User: What is the target, and where does the antibody sit?

Expert: The target is the bacterial phosphocarrier protein HPr. The antibody Fv covers its N-terminus, a face of its beta sheet, nearby loops and the start of a helix. All structures and binding effects discussed here are computed predictions rather than laboratory measurements.

User: The target sequence is MSELLEDVIVINPLGIHARPAALLAQSIAHFQSDVYLLFNGSRVNAKSIMGLLTLGAARGSRISVSCIGEDADEAMARVKAIFESGFNEIKSD
The starting antibody is VH: QVQLVQSGAEVKKPGASVKVSCKASGYTFTDSTMNWVRQATGQGLEWMGWMYQENGKTGYAQKFQGRVTMTRNTSISTAYMELSSLRSEDTAVYYCARTQIIVGPGIVYTDQVWGQGTTVTVSS VL: QSVLTQPPSVSAAPGQKVTISCSGSSSNTVDSRVYWYQQLPGTAPKLLIYSNSGRQSGIPDRFSGSKSGTSATLGITGLQTGDEADYYCGTTDSGLSKDFVFGGGTKLTVL

Structure prediction before any mutation:
Amino acid sequence: MSELLEDVIVINPLGIHARPAALLAQSIAHFQSDVYLLFNGSRVNAKSIMGLLTLGAARGSRISVSCIGEDADEAMARVKAIFESGFNEIKSD
Amino acid sequence: QVQLVQSGAEVKKPGASVKVSCKASGYTFTDSTMNWVRQATGQGLEWMGWMYQENGKTGYAQKFQGRVTMTRNTSISTAYMELSSLRSEDTAVYYCARTQIIVGPGIVYTDQVWGQGTTVTVSS
Amino acid sequence: QSVLTQPPSVSAAPGQKVTISCSGSSSNTVDSRVYWYQQLPGTAPKLLIYSNSGRQSGIPDRFSGSKSGTSATLGITGLQTGDEADYYCGTTDSGLSKDFVFGGGTKLTVL
């Protein structure tokens, strides 16, 4: 009921490596909500850089995002914006 | 199979408090949320708040802020909702509802189970 | 006060199709994910549809949900007498309170 579940897509060429993981975790660390990325049977704390590195999501992967908390709407919007920006790694091939 | 079994009916006087319990039976993962919803006779559903079982974080509906307290005892898989300063308008059936997001290969879905309800009557 | 508007009642004969609408009093209310609940007489509510269109396990595919613009719809095909119930939509209020809110409910009668 106060839990949001939405999908995002990895659009940056290198996927979720150390820099995207750090960007995401740091960008959302201040939200009261708990934030999880759900992919291929795994549920990973999005505020954990080390957790995010275990996800194994390459370009084109569809990931579900779960936000649980009072500011879940704002947390979800921030996660979606980061994925939509391609973690600021978008470059034409 | 997960079931939620709630405590029995309560009769209270105005000004008292009530604490309703909700015990999960079967295997319960800590990555679930417990919501509390009430329904007065012949009326619609009213959301009261939620608790995330993993860490005990809560969010209370604005209408109940200051009067509702949600707690849990993870060792016995039991959630509690306490409503204070009761009035006749609080007469209702109180439900617990557990939501869990299931993550499988190539699929993510929501699973929700409701308790049977607890009737709370507030009368002079 | 955030309000989700549902028709107070709908009716149809067995085997027919019915739809139940849910709309917010402001467009922000319907921008969130919409959930649908069934409450059979004398029983606890049951989740039918999560996140606009996902069916909970065990719910037959004759129940469907959709969302378009500021409105959400529950569809029920092949109506059975056992479908006679109250139906509620619910969503997180994206306005001031961020509370979860239910619609007022729709009584489905199967004639």
């Amino acid at each position: 009921m106060s839990e949001l579940l939405e999908d995002v897509i990895v659009i940056n060429p290198l996927g979720i490596h150390a820099r995207p993981a750090a960007l995401l975790a740091q960008s959302i660390a201040h939200f009261q909500s708990d934030v999880y990325l759900l992919f291929n049977g795994s549920r990973v704390n999005a505020k954990s850089i080390m957790g995010l590195l275990t996800l194994g999501a390459a370009r084109g992967s569809r990931i579900s995002v779960s936000c649980i908390g009072e500011d879940a709407d704002e947390a979800m919007a921030r996660v979606k914006a980061i994925f939509e920006s391609g973690f600021n790694e978008i470059k034409s091939d | 199979q997960v079931q939620l079994v709630q405590s029995g009916a309560e009769v209270k006087k105005p000004g008292a408090s009530v604490k309703v319990s909700c015990k999960a039976s079967g295997y319960t993962f800590t990555d679930s949320t417990m919501n509390w919803v009430r329904q007065a006779t012949g009326q619609g559903l009213e959301w009261m708040g939620w608790m995330y079982q993993e860490n005990g974080k809560t969010g209370y509906a604005q209408k109940f802020q200051g009067r509702v307290t949600m707690t849990r005892n993870t060792s016995i898989s039991t959630a509690y909702m306490e409503l204070s300063s009761l009035r006749s308008e609080d007469t209702a059936v109180y439900y617990c509802a557990r939501t869990q997001i299931i993550v499988g290969p190539g699929i993510v879905y929501t699973d929700q189970v409701w308790g049977q309800g607890t009737t709370v009557t507030v009368s002079s | 006060q955030s309000v989700l508007t549902q028709p107070p009642s709908v009716s149809a004969a067995p085997g027919q199709k019915v739809t139940i609408s849910c709309s917010g009093s402001s467009s922000n209310t319907v921008d969130s994910r919409v959930y649908w609940y069934q409450q059979l007489p004398g029983t606890a509510p049951k989740l039918l549809i999560y996140s606009n269109s996902g069916r909970q396990s065990g719910i037959p595919d004759r129940f469907s949900g959709s969302k378009s613009g500021t409105s959400a719809t529950l569809g029920i095909t092949g109506l059975q007498t056992g479908d006679e119930a109250d139906y509620y939509c619910g969503t997180t209020d994206s306005g001031l309170s961020k509370d979860f809110v239910f619609g007022g409910g729709t009584k489905l009668t199967v004639l």
How are the residues named?

Expert: H: and L: mark the antibody's heavy and light chains, each numbered sequentially. Residues without a prefix belong to HPr.

User: H:Y52 lies against D34, Y36 and I68 and hydrogen-bonds to Y36 and R43, while L:T92 bonds to the M1 backbone. Is the H:Y52K+L:T92K variant a stronger binder?

Expert: Yes, it is predicted to be stronger, and it becomes the parent sequence, the base for further mutations. L:K92 forms a salt bridge with D73, and H:T33 meets I68. H:K52 touches D34 but sits near the like-charged R43. Lysine plausibly suits this acidic surface, though neither mutation is isolated.

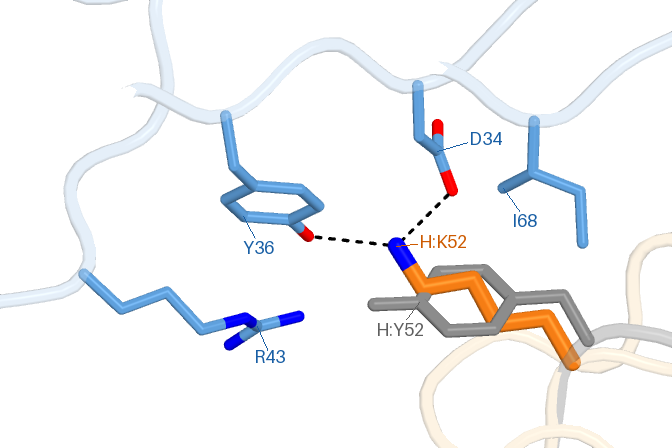
H:Y52K is shown with the old side chain in gray, the new in orange, and target residues D34, Y36, R43 and I68 in blue. Dashes in these pictures mark polar contacts in a single prediction; the description keeps to bonds found in a majority of the models.

User: H:K52 touches D34, and H:V103 rests on L38 and G41. Is binding impaired by H:K52I+H:V103D?

Expert: Yes, predicted binding is severely impaired. No reliable bound structure emerges, so the new contacts are unknown. Placing a charged aspartate against the nonpolar L38 may be costly.

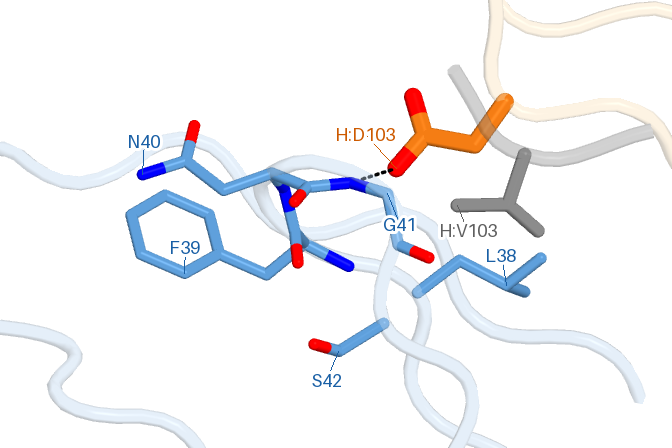
H:V103D is shown with target residues L38 through S42.

User: H:I101 lies against E3 and L5, with H:K52 still beside D34. What happens to binding in the H:K52R+H:I101Y variant?

Expert: It likely stays put, so the parent sequence stands. Arginine pairs with D34 and reaches I68 but remains near R43. Tyrosine keeps E3 and L5 while adding L38 and S66. There seems to be room for both, without a net benefit.

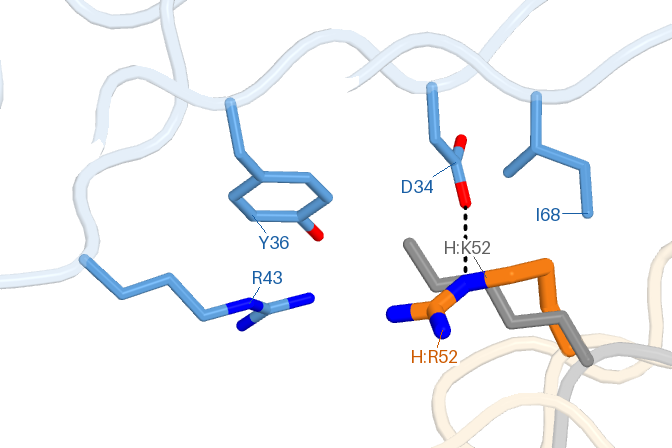
H:K52R is shown with target residues D34, Y36, R43 and I68.

User: H:T33 hydrogen-bonds to E3 and touches I68, and L:K98 forms a salt bridge with E74. Does H:T33L+L:K98N bind more strongly than the parent sequence?

Expert: No, it is computed to be about equivalent and is not kept. Leucine retains only the I68 contact, and asparagine bonds to the E70 backbone. L:S94 gains a bond to D73 and L:F102 meets M1, perhaps offsetting the lost polar contacts.

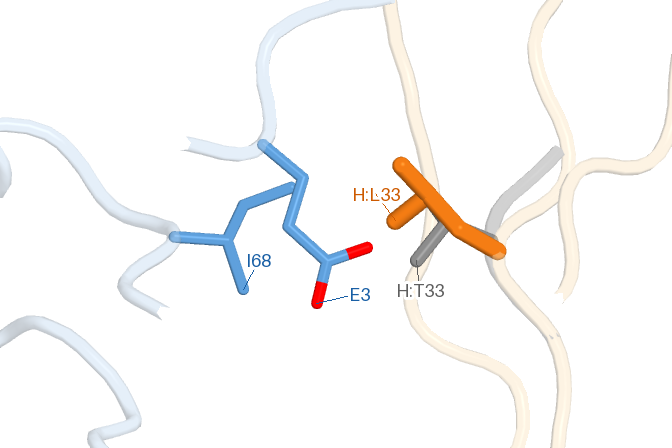
H:T33L is shown with target residues E3 and I68.

User: H:T33Y+H:I101L alters two neighbours of E3, which also touch I68 and L5 respectively. Is binding impaired?

Expert: Yes, the predicted loss is large. Tyrosine touches I68 and leucine touches L5 and L38, but neither holds E3. H:E54 loses its salt bridge to R43, and H:N55 and H:K57 lose contacts with D34. The bulky ring may displace their loop, although the leucine could contribute.

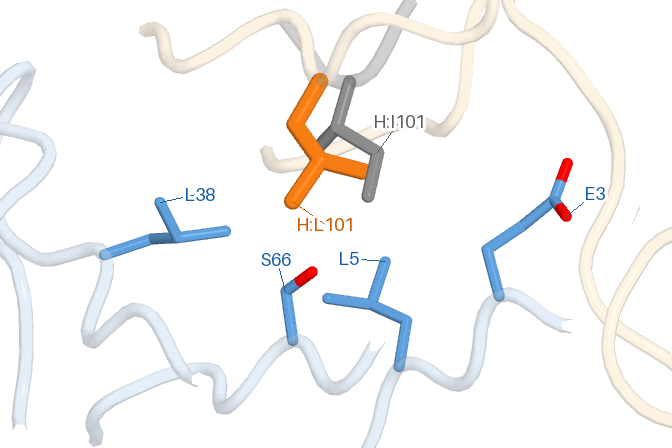
H:I101L is shown with target residues E3, L5, L38 and S66.

User: H:T99 only grazes M1, while H:V103 sits on L38 and G41. What happens to binding with H:T99L+H:V103L?

Expert: It likely falls sharply. The complex cannot be modelled with confidence, so crowding by either larger side chain is only a guess.

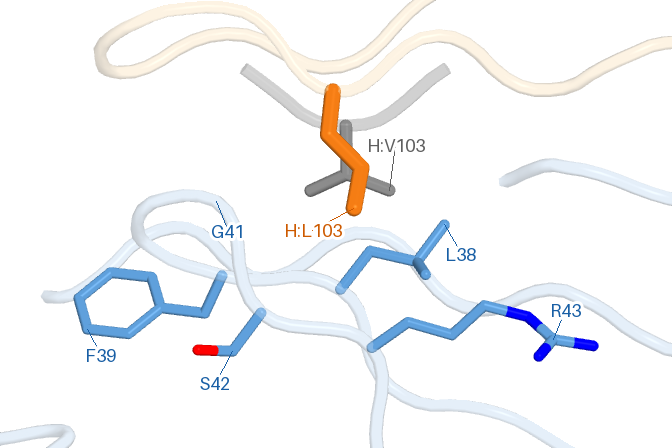
H:V103L is shown with target residues L38, F39, G41, S42 and R43.

User: L:K92 pairs with D73, and L:F100 presses against M1. Is L:K92V+L:F100G a stronger binder than the parent sequence?

Expert: No, it is predicted to be far weaker. Valine touches M1 instead of D73, and glycine hardly reaches M1. Although L:F102 gains contact with that methionine, H:N35, H:V37 and H:W114 all lose it. Losing the salt bridge and an aromatic wall of the M1 pocket could both matter.

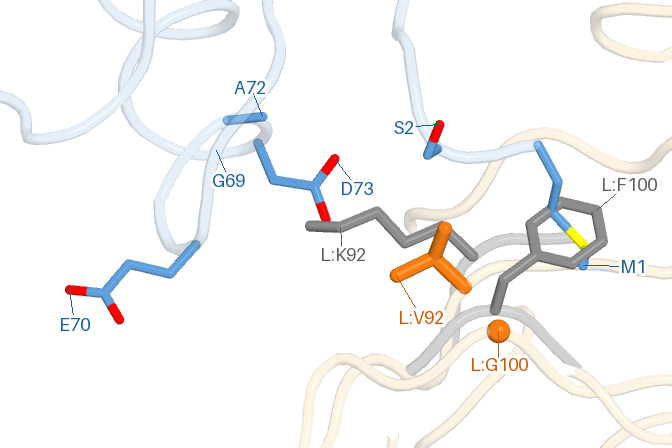
L:K92V+L:F100G is shown with target residues M1, S2, G69, E70, A72 and D73.

User: H:K52 contacts D34, while H:E54 hydrogen-bonds to Y36 and pairs with R43. Is binding impaired by H:K52Y+H:E54W?

Expert: No, predicted binding is preserved, and the parent sequence stays. Tyrosine recovers its starting contacts, tryptophan merely brushes Y36, and H:K57 stops leaning on D34. Gains and losses may cancel, and lysine does not appear essential at H:52.

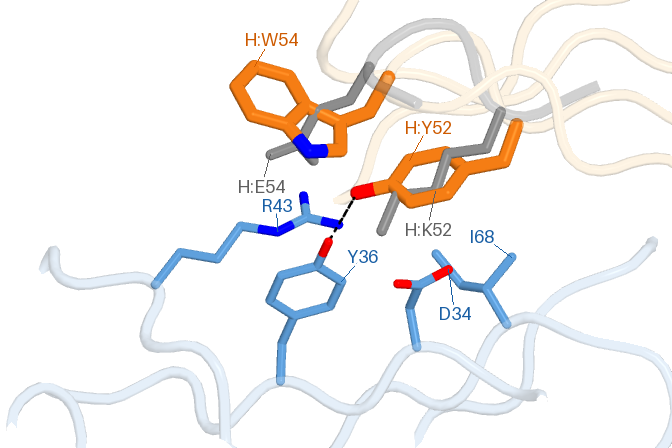
H:K52Y+H:E54W is shown with target residues D34, Y36, R43 and I68.

User: H:W50 spans S2, I68 and G69, and H:V103 covers L38 and G41. What happens to binding in the H:W50Q+H:V103N variant?

Expert: It likely drops a long way, with no dependable structure to inspect. Both mutations replace hydrophobic surface with a polar amide, which probably suits I68 and L38 poorly.

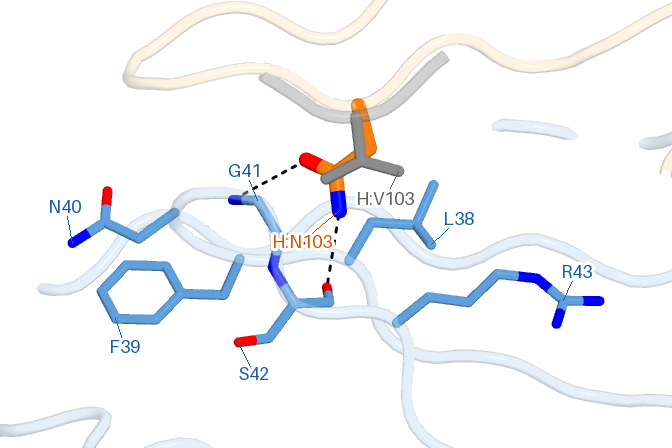
H:V103N is shown with target residues L38 through R43.

User: H:V108 nestles among L5, L38 and S64, and H:K52 meets D34. Is H:K52I+H:V108T stronger than the parent sequence?

Expert: No, it is modelled as weaker. Isoleucine touches D34 and I68, while H:K57 loses its packing against D34. Threonine keeps L5 and hydrogen-bonds to S64 but gives up L38, which H:I101 now reaches. A hydroxyl may be a poor substitute for a methyl between these two leucines.

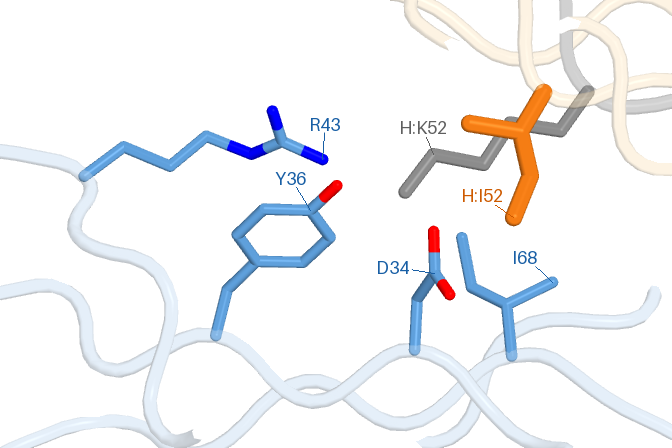
H:K52I is shown with target residues D34, Y36, R43 and I68.

User: L:D31 makes no lasting contact with HPr, and L:R33 forms a salt bridge with E6. Is binding impaired by L:D31L+L:R33Y?

Expert: Not at all; predicted binding is enhanced, and this becomes the parent sequence. Tyrosine lies against L4 and E6 and hydrogen-bonds to E6, while the new leucine finds no steady partner. H:W47 gains a bond to S2, L:Y50 meets L5, and L:K98 meets E70. The ring plausibly helps by adding packing while keeping a polar link, though removing an aspartate near an acidic target could also help.

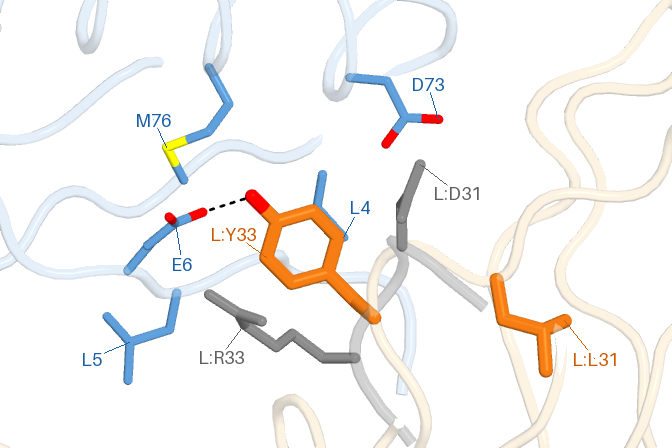
L:D31L+L:R33Y is shown with target residues L4, L5, E6, D73 and M76.

User: H:N35 touches M1 and hydrogen-bonds to S2, and H:G104 bonds to G41, backbone to backbone. What happens to binding with H:N35I+H:G104Q?

Expert: It likely goes down. Isoleucine makes no stable contact, and glutamine only skims G41, which H:P105 now touches. The bond from H:W47 to S2 also disappears, as does some packing against Y36 and D34. Lost hydrogen bonds at either site could explain the decline.

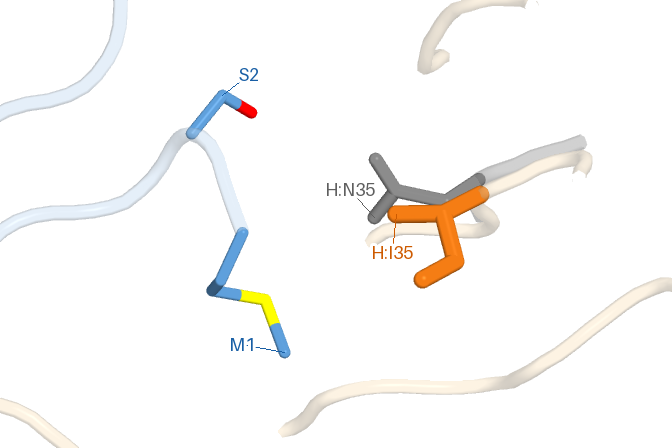
H:N35I is shown with target residues M1 and S2.

User: H:K52 now pairs with D34 and bonds to Y36, while L:K92 engages D73 and the E70 backbone. Is H:K52I+L:K92R a stronger binder?

Expert: No, it is predicted to be about equivalent and is not carried forward. Isoleucine rests on D34 and I68. Arginine keeps both of L:K92's partners and adds the G69 backbone, but contacts with S2 and L5 are lost elsewhere. Either positive side chain seems to suit the D73 region.

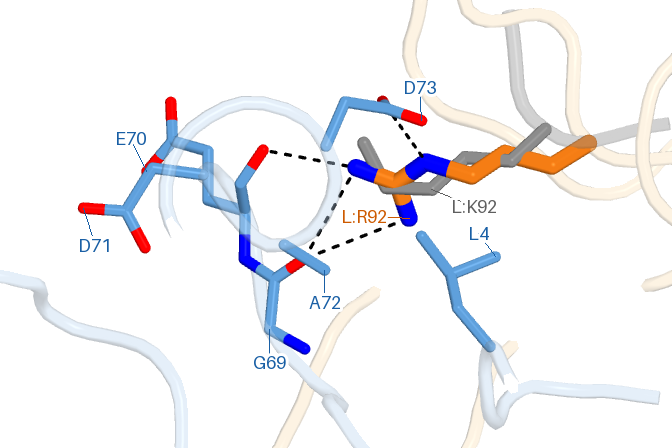
L:K92R is shown with target residues L4 and G69 through D73.

User: H:N35 holds M1 and S2, and the framework residue L:Y50 touches L5. Is binding impaired by H:N35K+L:Y50Q?

Expert: Yes, it is expected to be greatly impaired. Lysine forms a salt bridge with E3 and glutamine bonds to the E3 backbone, but the antibody shifts on HPr. Despite some fresh contacts, H:V37 loses M1, H:W47 its bond to S2, and H:T33 its hold on I68. A long, charged side chain may not fit the M1 pocket.

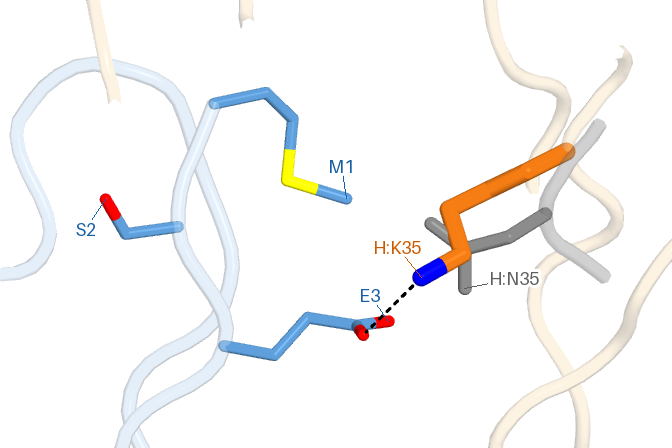
H:N35K is shown with target residues M1, S2 and E3.

User: In CDR-H3, H:G104 bonds to the G41 backbone, and H:T110 scarcely reaches L5. What happens to binding in the H:G104T+H:T110L variant?

Expert: It likely goes up, making this the parent sequence. Threonine keeps the backbone bond and leucine still only grazes L5, so the contacts do not explain the gain. One possibility is that the mutations steady the loop in its bound shape.

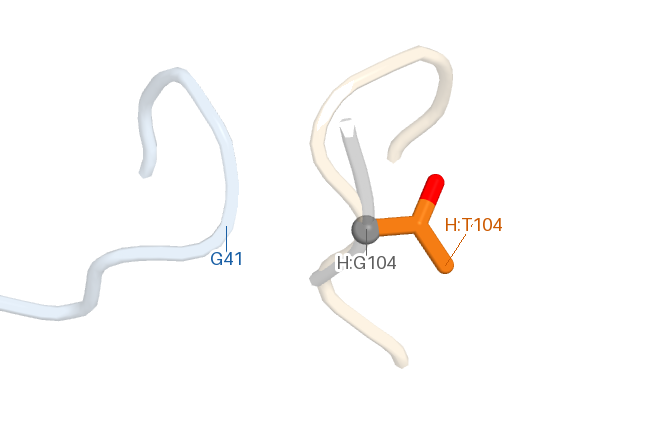
H:G104T is shown with target residue G41.

User: H:N35 and L:Y35 both touch M1, and they hydrogen-bond to S2 and the E3 backbone respectively. Is H:N35Q+L:Y35R stronger than the parent sequence?

Expert: No, it is predicted to be weaker. Arginine reproduces the tyrosine's contacts, while glutamine keeps M1 but loses S2. E3 now rests against H:T99 instead of H:I101. Glutamine's extra methylene may misplace its amide, although burying arginine beside M1 could also cost something.

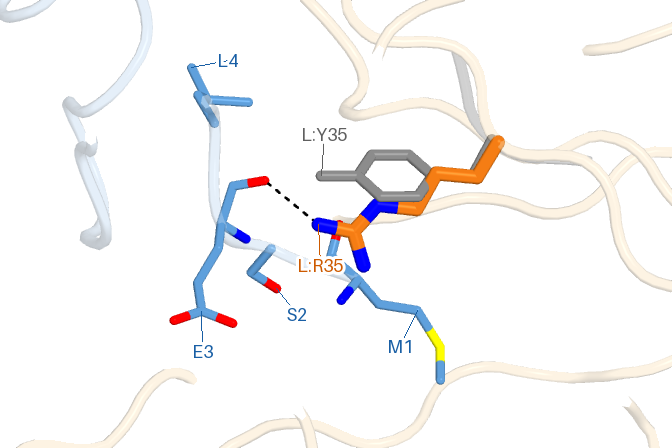
L:Y35R is shown with target residues M1 through L4.

User: Which design is best overall?

Expert: The variant carrying H:Y52K+H:G104T+H:T110L+L:D31L+L:R33Y+L:T92K. It is predicted to bind far better than the start, with a confidently modelled interface.
Its sequence is VH: QVQLVQSGAEVKKPGASVKVSCKASGYTFTDSTMNWVRQATGQGLEWMGWMKQENGKTGYAQKFQGRVTMTRNTSISTAYMELSSLRSEDTAVYYCARTQIIVTPGIVYLDQVWGQGTTVTVSS VL: QSVLTQPPSVSAAPGQKVTISCSGSSSNTVLSYVYWYQQLPGTAPKLLIYSNSGRQSGIPDRFSGSKSGTSATLGITGLQTGDEADYYCGTKDSGLSKDFVFGGGTKLTVL

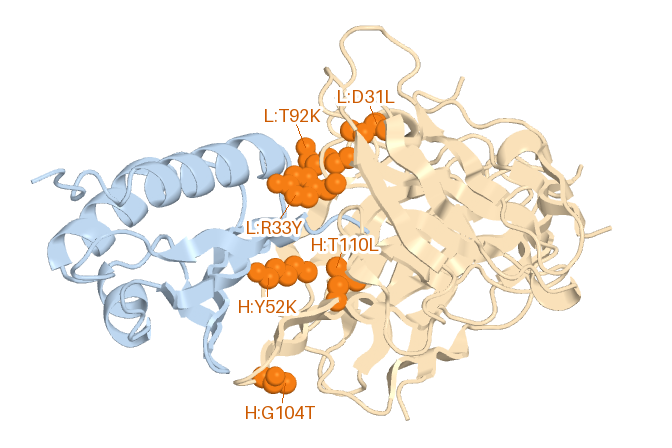
The whole final complex is shown with HPr in pale blue, the antibody in pale orange, and side chains that differ from the start as orange spheres.

User: What does this target want from a binder?

Expert: The mutations come in pairs, so preferences at single positions are inferences. The predictions favor enclosing M1 in a largely aromatic pocket made of H:V37, H:W47, H:W114, L:Y35, L:F100 and L:F102. They also favor asparagine at H:35, where every replacement loses the S2 hydrogen bond.

Across the sheet, they favor hydrophobic packing, with H:W50 over I68, H:I101 on L5, and compact valines at H:103 and H:108 around L38. At the edges, they favor tyrosine at L:33 beside L4 and E6, lysine or arginine at L:92 facing D73, and H:T104, accompanied by H:L110, keeping the backbone bond to G41. H:N55 and H:K57 supply polar partners for D34, while H:52 accepts several kinds of side chain.

They disfavor polar substitutions at the hydrophobic sheet contacts, a bulky ring at H:33, enlarging H:99 and H:103 together, and hollowing out the M1 pocket or adding charge at H:35 or L:35.